The target is a protease inhibitor I9 family protein from Sporosarcina: MKPRITIGSEVDIHTLEFVQVIIEFSTPPAHILMRTSQNISVEEGNERVQKSYEDFQKELSILLKEEGYSYTILHRYTASLNGVAMELQGIAIQQLLSSQVIQGIYPNREMRIPEKPLM

The starting antibody Fv, with heavy (HC) and light (LC) chains each numbered sequentially: VH: EVQLVESGGGLVQPGGSLKLSCAASGFTFSSHGMNWVRQAPGKGLEWVARILSKSNSYDTYYADSVKDRFTISRDDSKNTAYLQMNNLKTEDTAVYYCARRVVSPRSKTIYWGQGTLVTVSS VL: QTVVTQEPSLTVSPGGTVTLTCGSSTGDAALLYLLNWVQQKPGQAPRGLIGSARYRVSGTPARFSGSLLGGKAALTLSGVQPEDEAEYYCLLPEPRGLVFGGGTKLTVL

Folding the sequences together gives this model.
Amino acid sequence: MKPRITIGSEVDIHTLEFVQVIIEFSTPPAHILMRTSQNISVEEGNERVQKSYEDFQKELSILLKEEGYSYTILHRYTASLNGVAMELQGIAIQQLLSSQVIQGIYPNREMRIPEKPLM
Amino acid sequence: EVQLVESGGGLVQPGGSLKLSCAASGFTFSSHGMNWVRQAPGKGLEWVARILSKSNSYDTYYADSVKDRFTISRDDSKNTAYLQMNNLKTEDTAVYYCARRVVSPRSKTIYWGQGTLVTVSS
Amino acid sequence: QTVVTQEPSLTVSPGGTVTLTCGSSTGDAALLYLLNWVQQKPGQAPRGLIGSARYRVSGTPARFSGSLLGGKAALTLSGVQPEDEAEYYCLLPEPRGLVFGGGTKLTVL
């Protein structure tokens, strides 16, 4: 079953203008995976995080590029969250609602998430 | 003007094979994925297969009902998509449409061909 | 795995108003923003009417409007004409393919 995607209330999915959003993946950062799943090594956690990004990039190509929408990945996060900052037309965000990788879509604003290196 | 013209339908016995063609014009074929959709007599529309553009490595997807029996392909130099149908069953009897999704600034829709009839009967 | 559900048939008088609905088995109303409405008249190929839940495709008469109501997609026909007698499908695009509803047969009496 495809997980439900949370969309922040300030994200305008109807505008033709380009907006900046934070995309949070369903796969958590490696340090969280290691704390919440027994017997996951650092290497295994990092591999899961990397696979989530690769799956996301394939989804973007299918959901956006194949459909004629442009997008730009602005930054990749792997520490406080597993996700990206990206820019795209607001109306193109509707294409992402069928994603199996994405957990949440939020405005590109300051996010109050502590960043911790591996413990 | 966008046109999609299917051909290759006909009467075939169960277990037989048939190859459908979809000739496309009026758009940049190589930049778009293509779909096959079928409609059994008196029934609704059923998605069959999808092939992506070259930029997505021509990846293919199939409905479970046709997986391992049908193969979607394309030849961008001929602006043509194909559906190779093997080991045909009576339940494969349908009008087969090729279809392309088109995105406008506010919406997306599907352009349809006129269809080609495939009859699988003894 | 997603199933799209539609009324099997509806009847409306000429000049009347009717609303067709389309629901998703997942119950995720956010996915309905992608939903398309397609018309198929007897003996004809399907034709797109509404894209992205509410936007009329070029050439779609103004009496057709799409909306999202109560967790479902809705197609409302106001001032129905005899030529609107057709089968209406909703479809939900997904990453790997298309999911069609079972279709609603609209009879204009």
């Amino acid at each position: 079953m495809k997980p439900r995607i949370t969309i922040g209330s300030e994200v305008d999915i109807h505008t033709l203008e380009f907006v900046q959003v934070i995309i949070e993946f369903s796969t958590p950062p490696a340090h969280i995976l290691m704390r919440t799943s027994q017997n996951i090594s650092v290497e295994e956690g990092n591999e899961r995080v990397q696979k989530s990004y690769e799956d996301f990039q394939k989804e973007l190509s299918i959901l956006l590029k194949e459909e004629g929408y442009s997008y730009t990945i602005l930054h990749r996060y792997t520490a406080s969250l597993n996700g990206v900052a990206m820019e795209l037309q607001g109306i193109a965000i509707q294409q992402l609602l069928s994603s199996q990788v994405i957990q949440g879509i939020y405005p590109n604003r300051e996010m109050r998430i502590p960043e911790k290196p591996l413990m | 003007e966008v046109q999609l013209v299917e051909s290759g339908g006909g009467l075939v016995q169960p277990g037989g094979s048939l190859k459908l063609s979809c000739a496309a014009s009026g758009f940049t074929f190589s930049s778009h994925g293509m779909n096959w959709v079928r409609q059994a007599p008196g029934k609704g529309l059923e998605w069959v297969a999808r092939i992506l553009s070259k930029s997505n490595s021509y990846d293919t997807y199939y409905a479970d009902s046709v997986k391992d029996r049908f193969t979607i392909s394309r030849d961008d130099s001929k602006n043509t998509a194909y559906l190779q149908m093997n080991n045909l069953k009576t339940e494969d009897t349908a009008v087969y449409y090729c279809a392309r999704r088109v995105v406008s600034p506010r919406s997306k829709t599907i352009y349809w061909g006129q269809g080609t009839l495939v009859t699988v009967s003894s | 795995q997603t199933v799209v559900t539609q009324e099997p048939s509806l009847t409306v008088s000429p000049g009347g108003t009717v609303t067709l609905t389309c629901g998703s088995s997942t119950g995720d109303a956010a996915l309905l923003y992608l939903l398309n409405w397609v018309q198929q008249k007897p003996g004809q190929a399907p034709r797109g009417l509404i894209g992205s839940a509410r936007y009329r495709v070029s050439g779609t008469p103004a009496r057709f409007s799409g909306s999202l109501l109560g967790g479902k997609a809705a197609l409302t026909l106001s001032g129905v004409q005899p030529e609107d007698e057709a089968e209406y499908y909703c479809l939900l695009p997904e990453p790997r393919g298309l999911v069609f509803g079972g279709g609603t047969k609209l009879t204009v009496l």

All structures and outcomes here are computed predictions, not laboratory measurements.

## Mutant 1

What does HC S104F with LC A30L/L31G do?

It is predicted to weaken binding. In the starting design, CDR-L1 residues A30 and L31 rest against target L97 and S98, while S104 in CDR-H3 grazes target Y69. The mutant cannot be placed reliably, and no single mutation can be blamed.

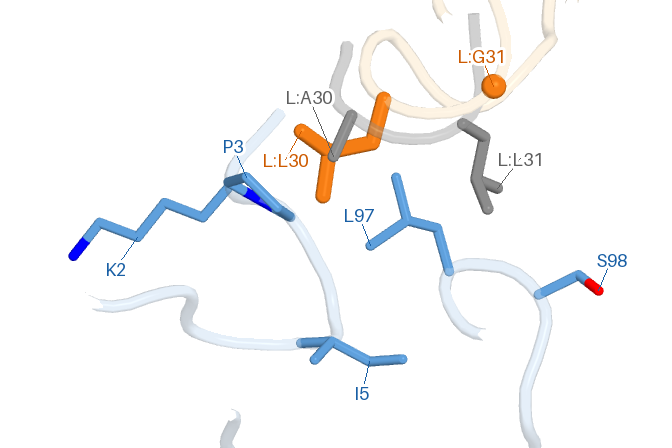
LC A30L/L31G near target L97 and S98, with old side chains gray, new ones orange and target residues blue. These views use one predicted model apiece and draw its polar contacts as dashes; the description keeps to bonds found in a majority of the models.

## Mutant 2

How does HC L52K, in CDR-H2, compare with the incumbent?

It ranks lower. The leucine lies against target I62 and E66, whereas the lysine mutant has no dependable pose. Although lysine could in principle pair with the glutamate, this spot seems to prefer a nonpolar side chain.

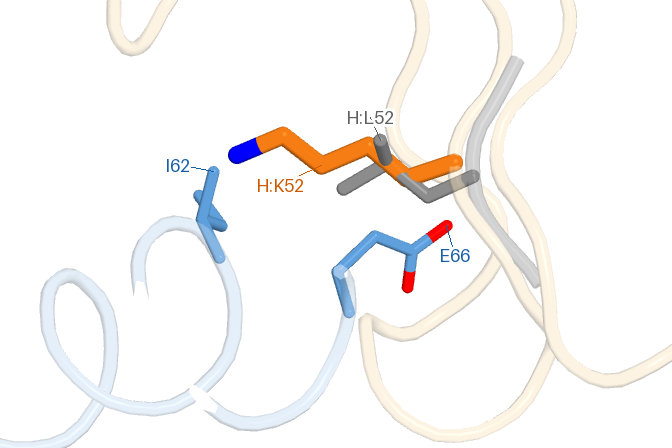
HC L52K laid onto the incumbent's pose, beside target I62 and E66.

## Mutant 3

What follows from HC H32N/S53N with LC L31Q?

Predicted binding is greatly reduced. HC S53 hydrogen-bonds to target E66 through both backbone and side chain, HC H32 skims the same glutamate, and LC L31 meets target S98. Disturbing those bonds is a plausible cause, but the mutations come together and the new pose is uncertain.

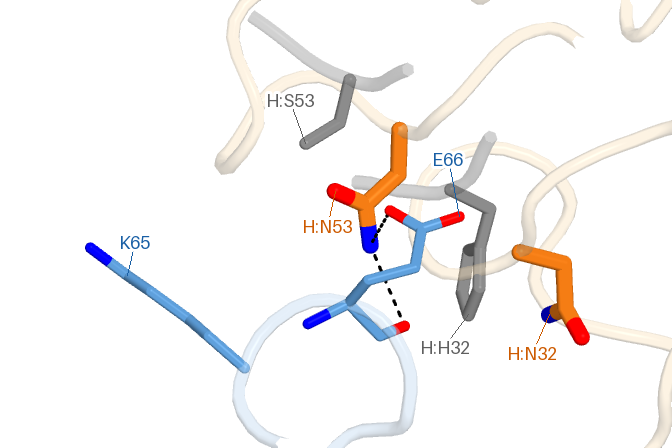
HC H32N/S53N with target K65 and E66.

## Mutant 4

Does LC R54L, in CDR-L2, make a difference?

Predicted binding is essentially unchanged, so the incumbent stays. Arginine leans on target H14 and hydrogen-bonds to it, while leucine only brushes it. That bond appears dispensable.

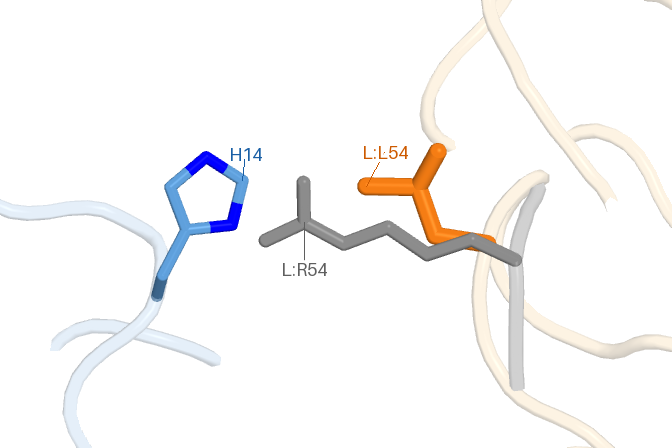
LC R54L beside target H14.

## Mutant 5

Where does LC L31Y rank?

It ranks about level with the incumbent and is not kept. Tyrosine retains leucine's contact with target S98 and also reaches L97. There seems to be room for a ring, but little reward for it.

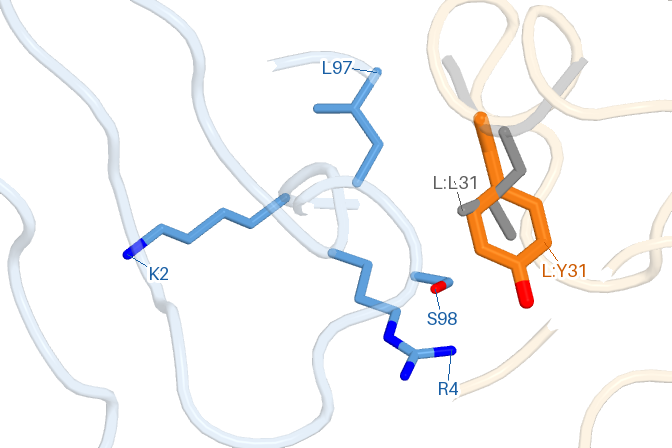
LC L31Y near target L97 and S98.

## Mutant 6

What is the effect of LC L34H, in CDR-L1?

The mutant is predicted to bind more weakly. Leucine sits against Q94 and Q95 on a target helix. The flat, more polar histidine may fit there less well, though no reliable pose shows how.

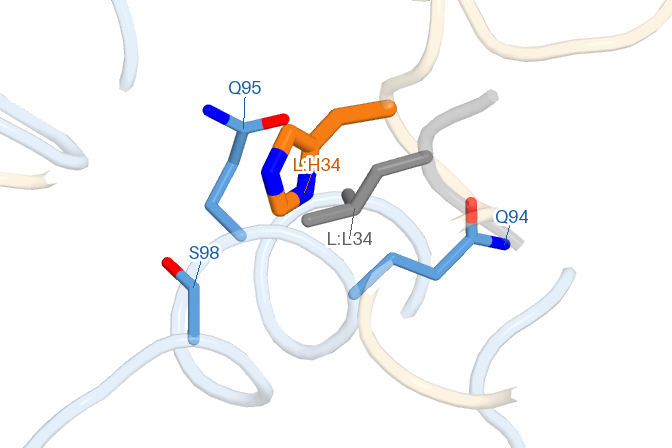
LC L34H with target Q94, Q95 and S98.

## Mutant 7

And the neighboring mutation, LC Y33D?

Predicted binding is reduced. The tyrosine spans target I13, H14, Q94 and L97, bridging a loop and a helix. With aspartate the placement becomes uncertain, probably because a short, charged side chain cannot cover that surface.

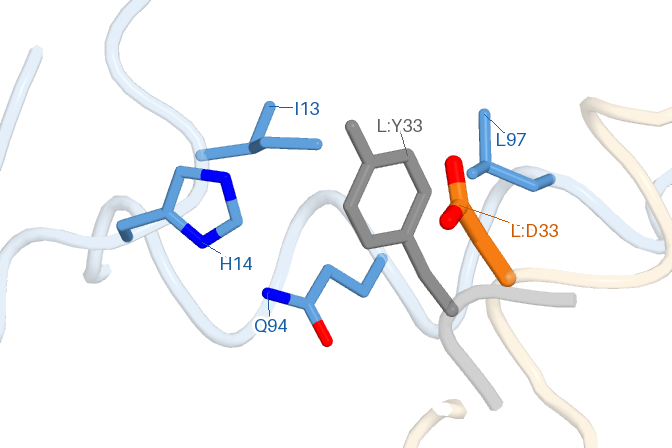
LC Y33D among target I13, H14, Q94 and L97.

## Mutant 8

How does HC P105G, in CDR-H3, fare?

It is predicted to bind much more tightly and becomes the incumbent. Proline and glycine both merely graze target L16 and I91, so the explanation seems to lie elsewhere. HC R106 gains a hydrogen bond to the backbone of target H14, and LC Y55 also bonds to that histidine. Meanwhile, HC V103 loses its packing against target E67, as does LC P95 against target S98. Replacing rigid proline with flexible glycine may let the loop settle into a better shape.

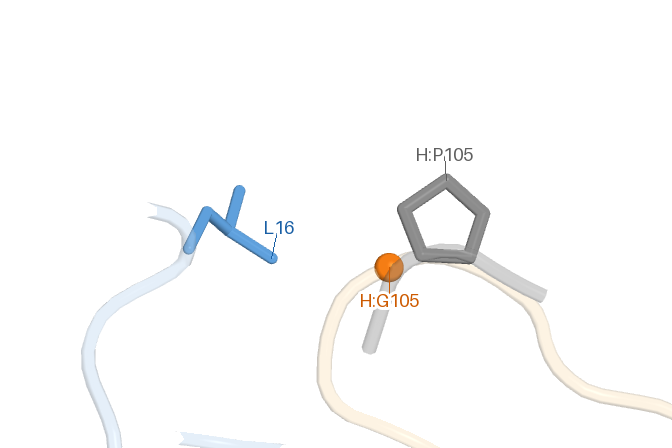
HC P105G near target L16.

## Mutant 9

What happens on adding HC R106K with LC A30Y/Y33W?

The mutant ranks far lower and docks differently. HC K106 has no lasting contact, whereas arginine held target H14 and L16. LC position 30 moves from target L97 to D55 and K58, and LC W33 leaves the tyrosine's patch for target E59 and Q100. These new contacts evidently do not compensate, and which mutation drives the shift is unresolved.

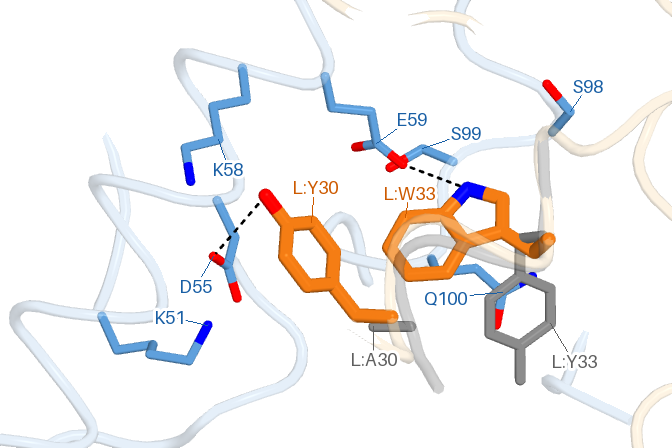
LC A30Y/Y33W near target D55, K58, E59 and Q100, with the old binder laid onto the new pose.

## Mutant 10

What comes of HC R101N with LC A30R/L31T?

Predicted binding is greatly improved, and all three mutations join HC P105G in the incumbent. HC position 101 trades a salt bridge with target E67 for a hydrogen bond and close packing. LC R30 keeps alanine's contact with target L97, extends to I7 and hydrogen-bonds to the I5 backbone, despite the like charge of target R4 nearby. LC D28 gains packing against that arginine, and its negative charge may ease the repulsion.

There are losses too. LC T31 only skims target L97, where leucine had covered L97 and S98. LC Y33 parts from target L97, LC Y55 loses its bond to target H14, and HC K108 no longer packs against target Q95. The reach of LC R30 may outweigh these, but no mutant isolates it.

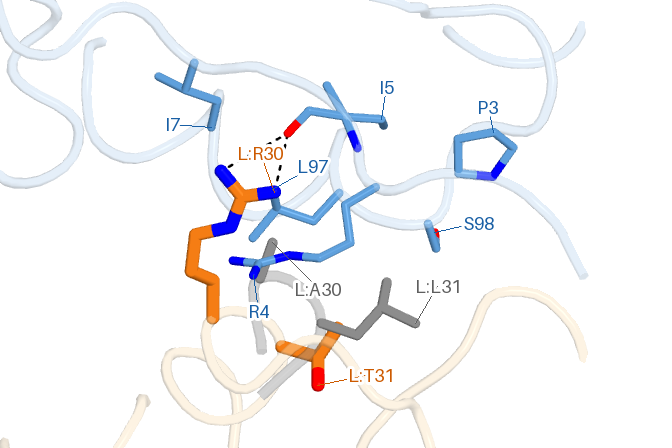
LC A30R/L31T with target R4, I5, I7, L97 and S98.

## Mutant 11

How does HC R106N compare?

It is predicted to weaken binding. Asparagine still lies against target L16 but lacks the hydrogen bond to the H14 backbone, suggesting that arginine's length is needed to reach it.

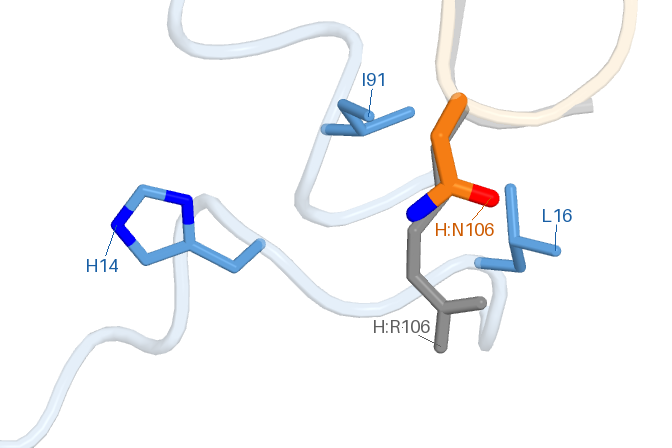
HC R106N with target H14, L16 and I91.

## Mutant 12

What does HC L52K do in the current incumbent?

This mutant is predicted to bind far more weakly. Once more, leucine's fit against target I62 and E66 gives way to an unreliable pose. Gains elsewhere apparently do not make lysine tolerable here.

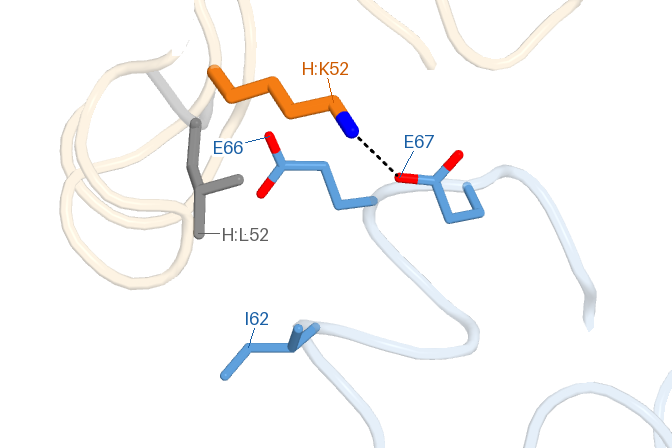
HC L52K near target I62, E66 and E67.

## Mutant 13

What about HC L52V?

It ranks lower. Valine keeps the contact with target E66 but loses I62. Taken with the lysine results, this suggests that the position needs both nonpolar character and leucine's length.

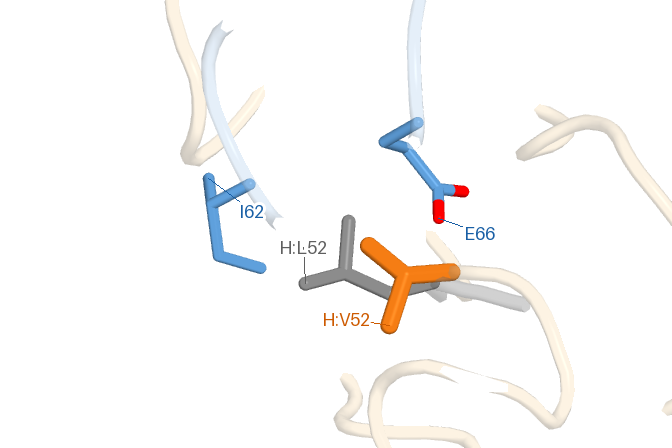
HC L52V beside target I62 and E66.

## Mutant 14

What results from HC S55A/V103G with LC D28N?

Predicted binding is sharply reduced. In the incumbent, HC S55 lightly touches target S61, K65 and E66, HC V103 rests on target Y69, and LC D28 forms a salt bridge with target R4. Removing the valine side chain or the aspartate's charge could each matter, but the mutant has no trustworthy pose and the effects cannot be separated.

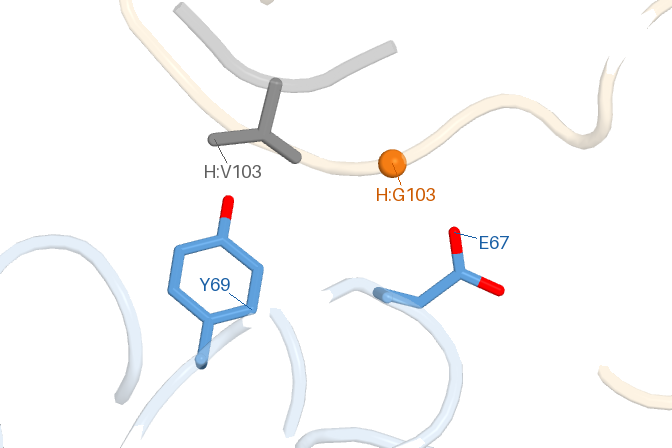
HC V103G laid onto the incumbent's pose, near target E67 and Y69.

## What the predictions favor

Mutant 10 is the best overall and ranks far above the start, carrying HC R101N/P105G and LC A30R/L31T: VH: EVQLVESGGGLVQPGGSLKLSCAASGFTFSSHGMNWVRQAPGKGLEWVARILSKSNSYDTYYADSVKDRFTISRDDSKNTAYLQMNNLKTEDTAVYYCARNVVSGRSKTIYWGQGTLVTVSS VL: QTVVTQEPSLTVSPGGTVTLTCGSSTGDARTLYLLNWVQQKPGQAPRGLIGSARYRVSGTPARFSGSLLGGKAALTLSGVQPEDEAEYYCLLPEPRGLVFGGGTKLTVL

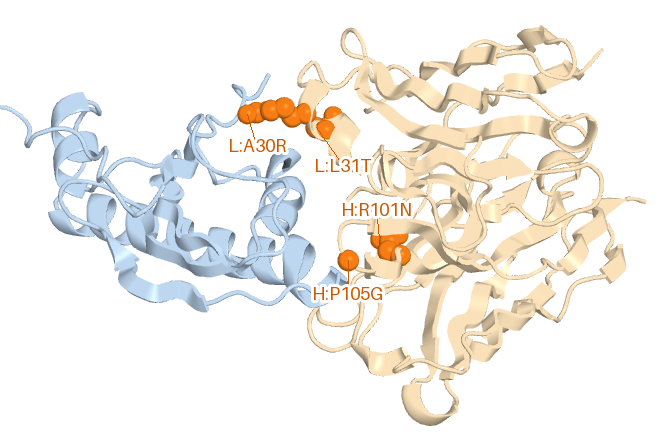
The whole final complex, with the target pale blue, the binder pale orange and side chains that differ from the start as orange spheres.

In this confidently modelled interface, HC G33, S53 and N56 surround target E66 with hydrogen bonds. HC R50, N101 and K108 offer positive or polar groups to target E67, and HC D59 pairs with target K58. The predictions favor leucine at HC 52 to reach target I62, flexible glycine at HC 105, and a long hydrogen-bond donor at HC 106 for the target H14 backbone.

On the LC, they favor aromatic Y33 over target I13, H14 and Q94, and nonpolar L34 against target Q94 and Q95. LC R30/T31 and HC N101 are supported only as a set, and the case for acidic LC D28 and nonpolar HC V103 also rests on a combined mutant. LC positions 31 and 54 each tolerate the one substitution tried alone.

The predictions argue against lysine or a shorter side chain at HC 52, aspartate at LC 33, histidine at LC 34 and shortening HC R106, and they suggest caution around the hydrogen bonds to target E66.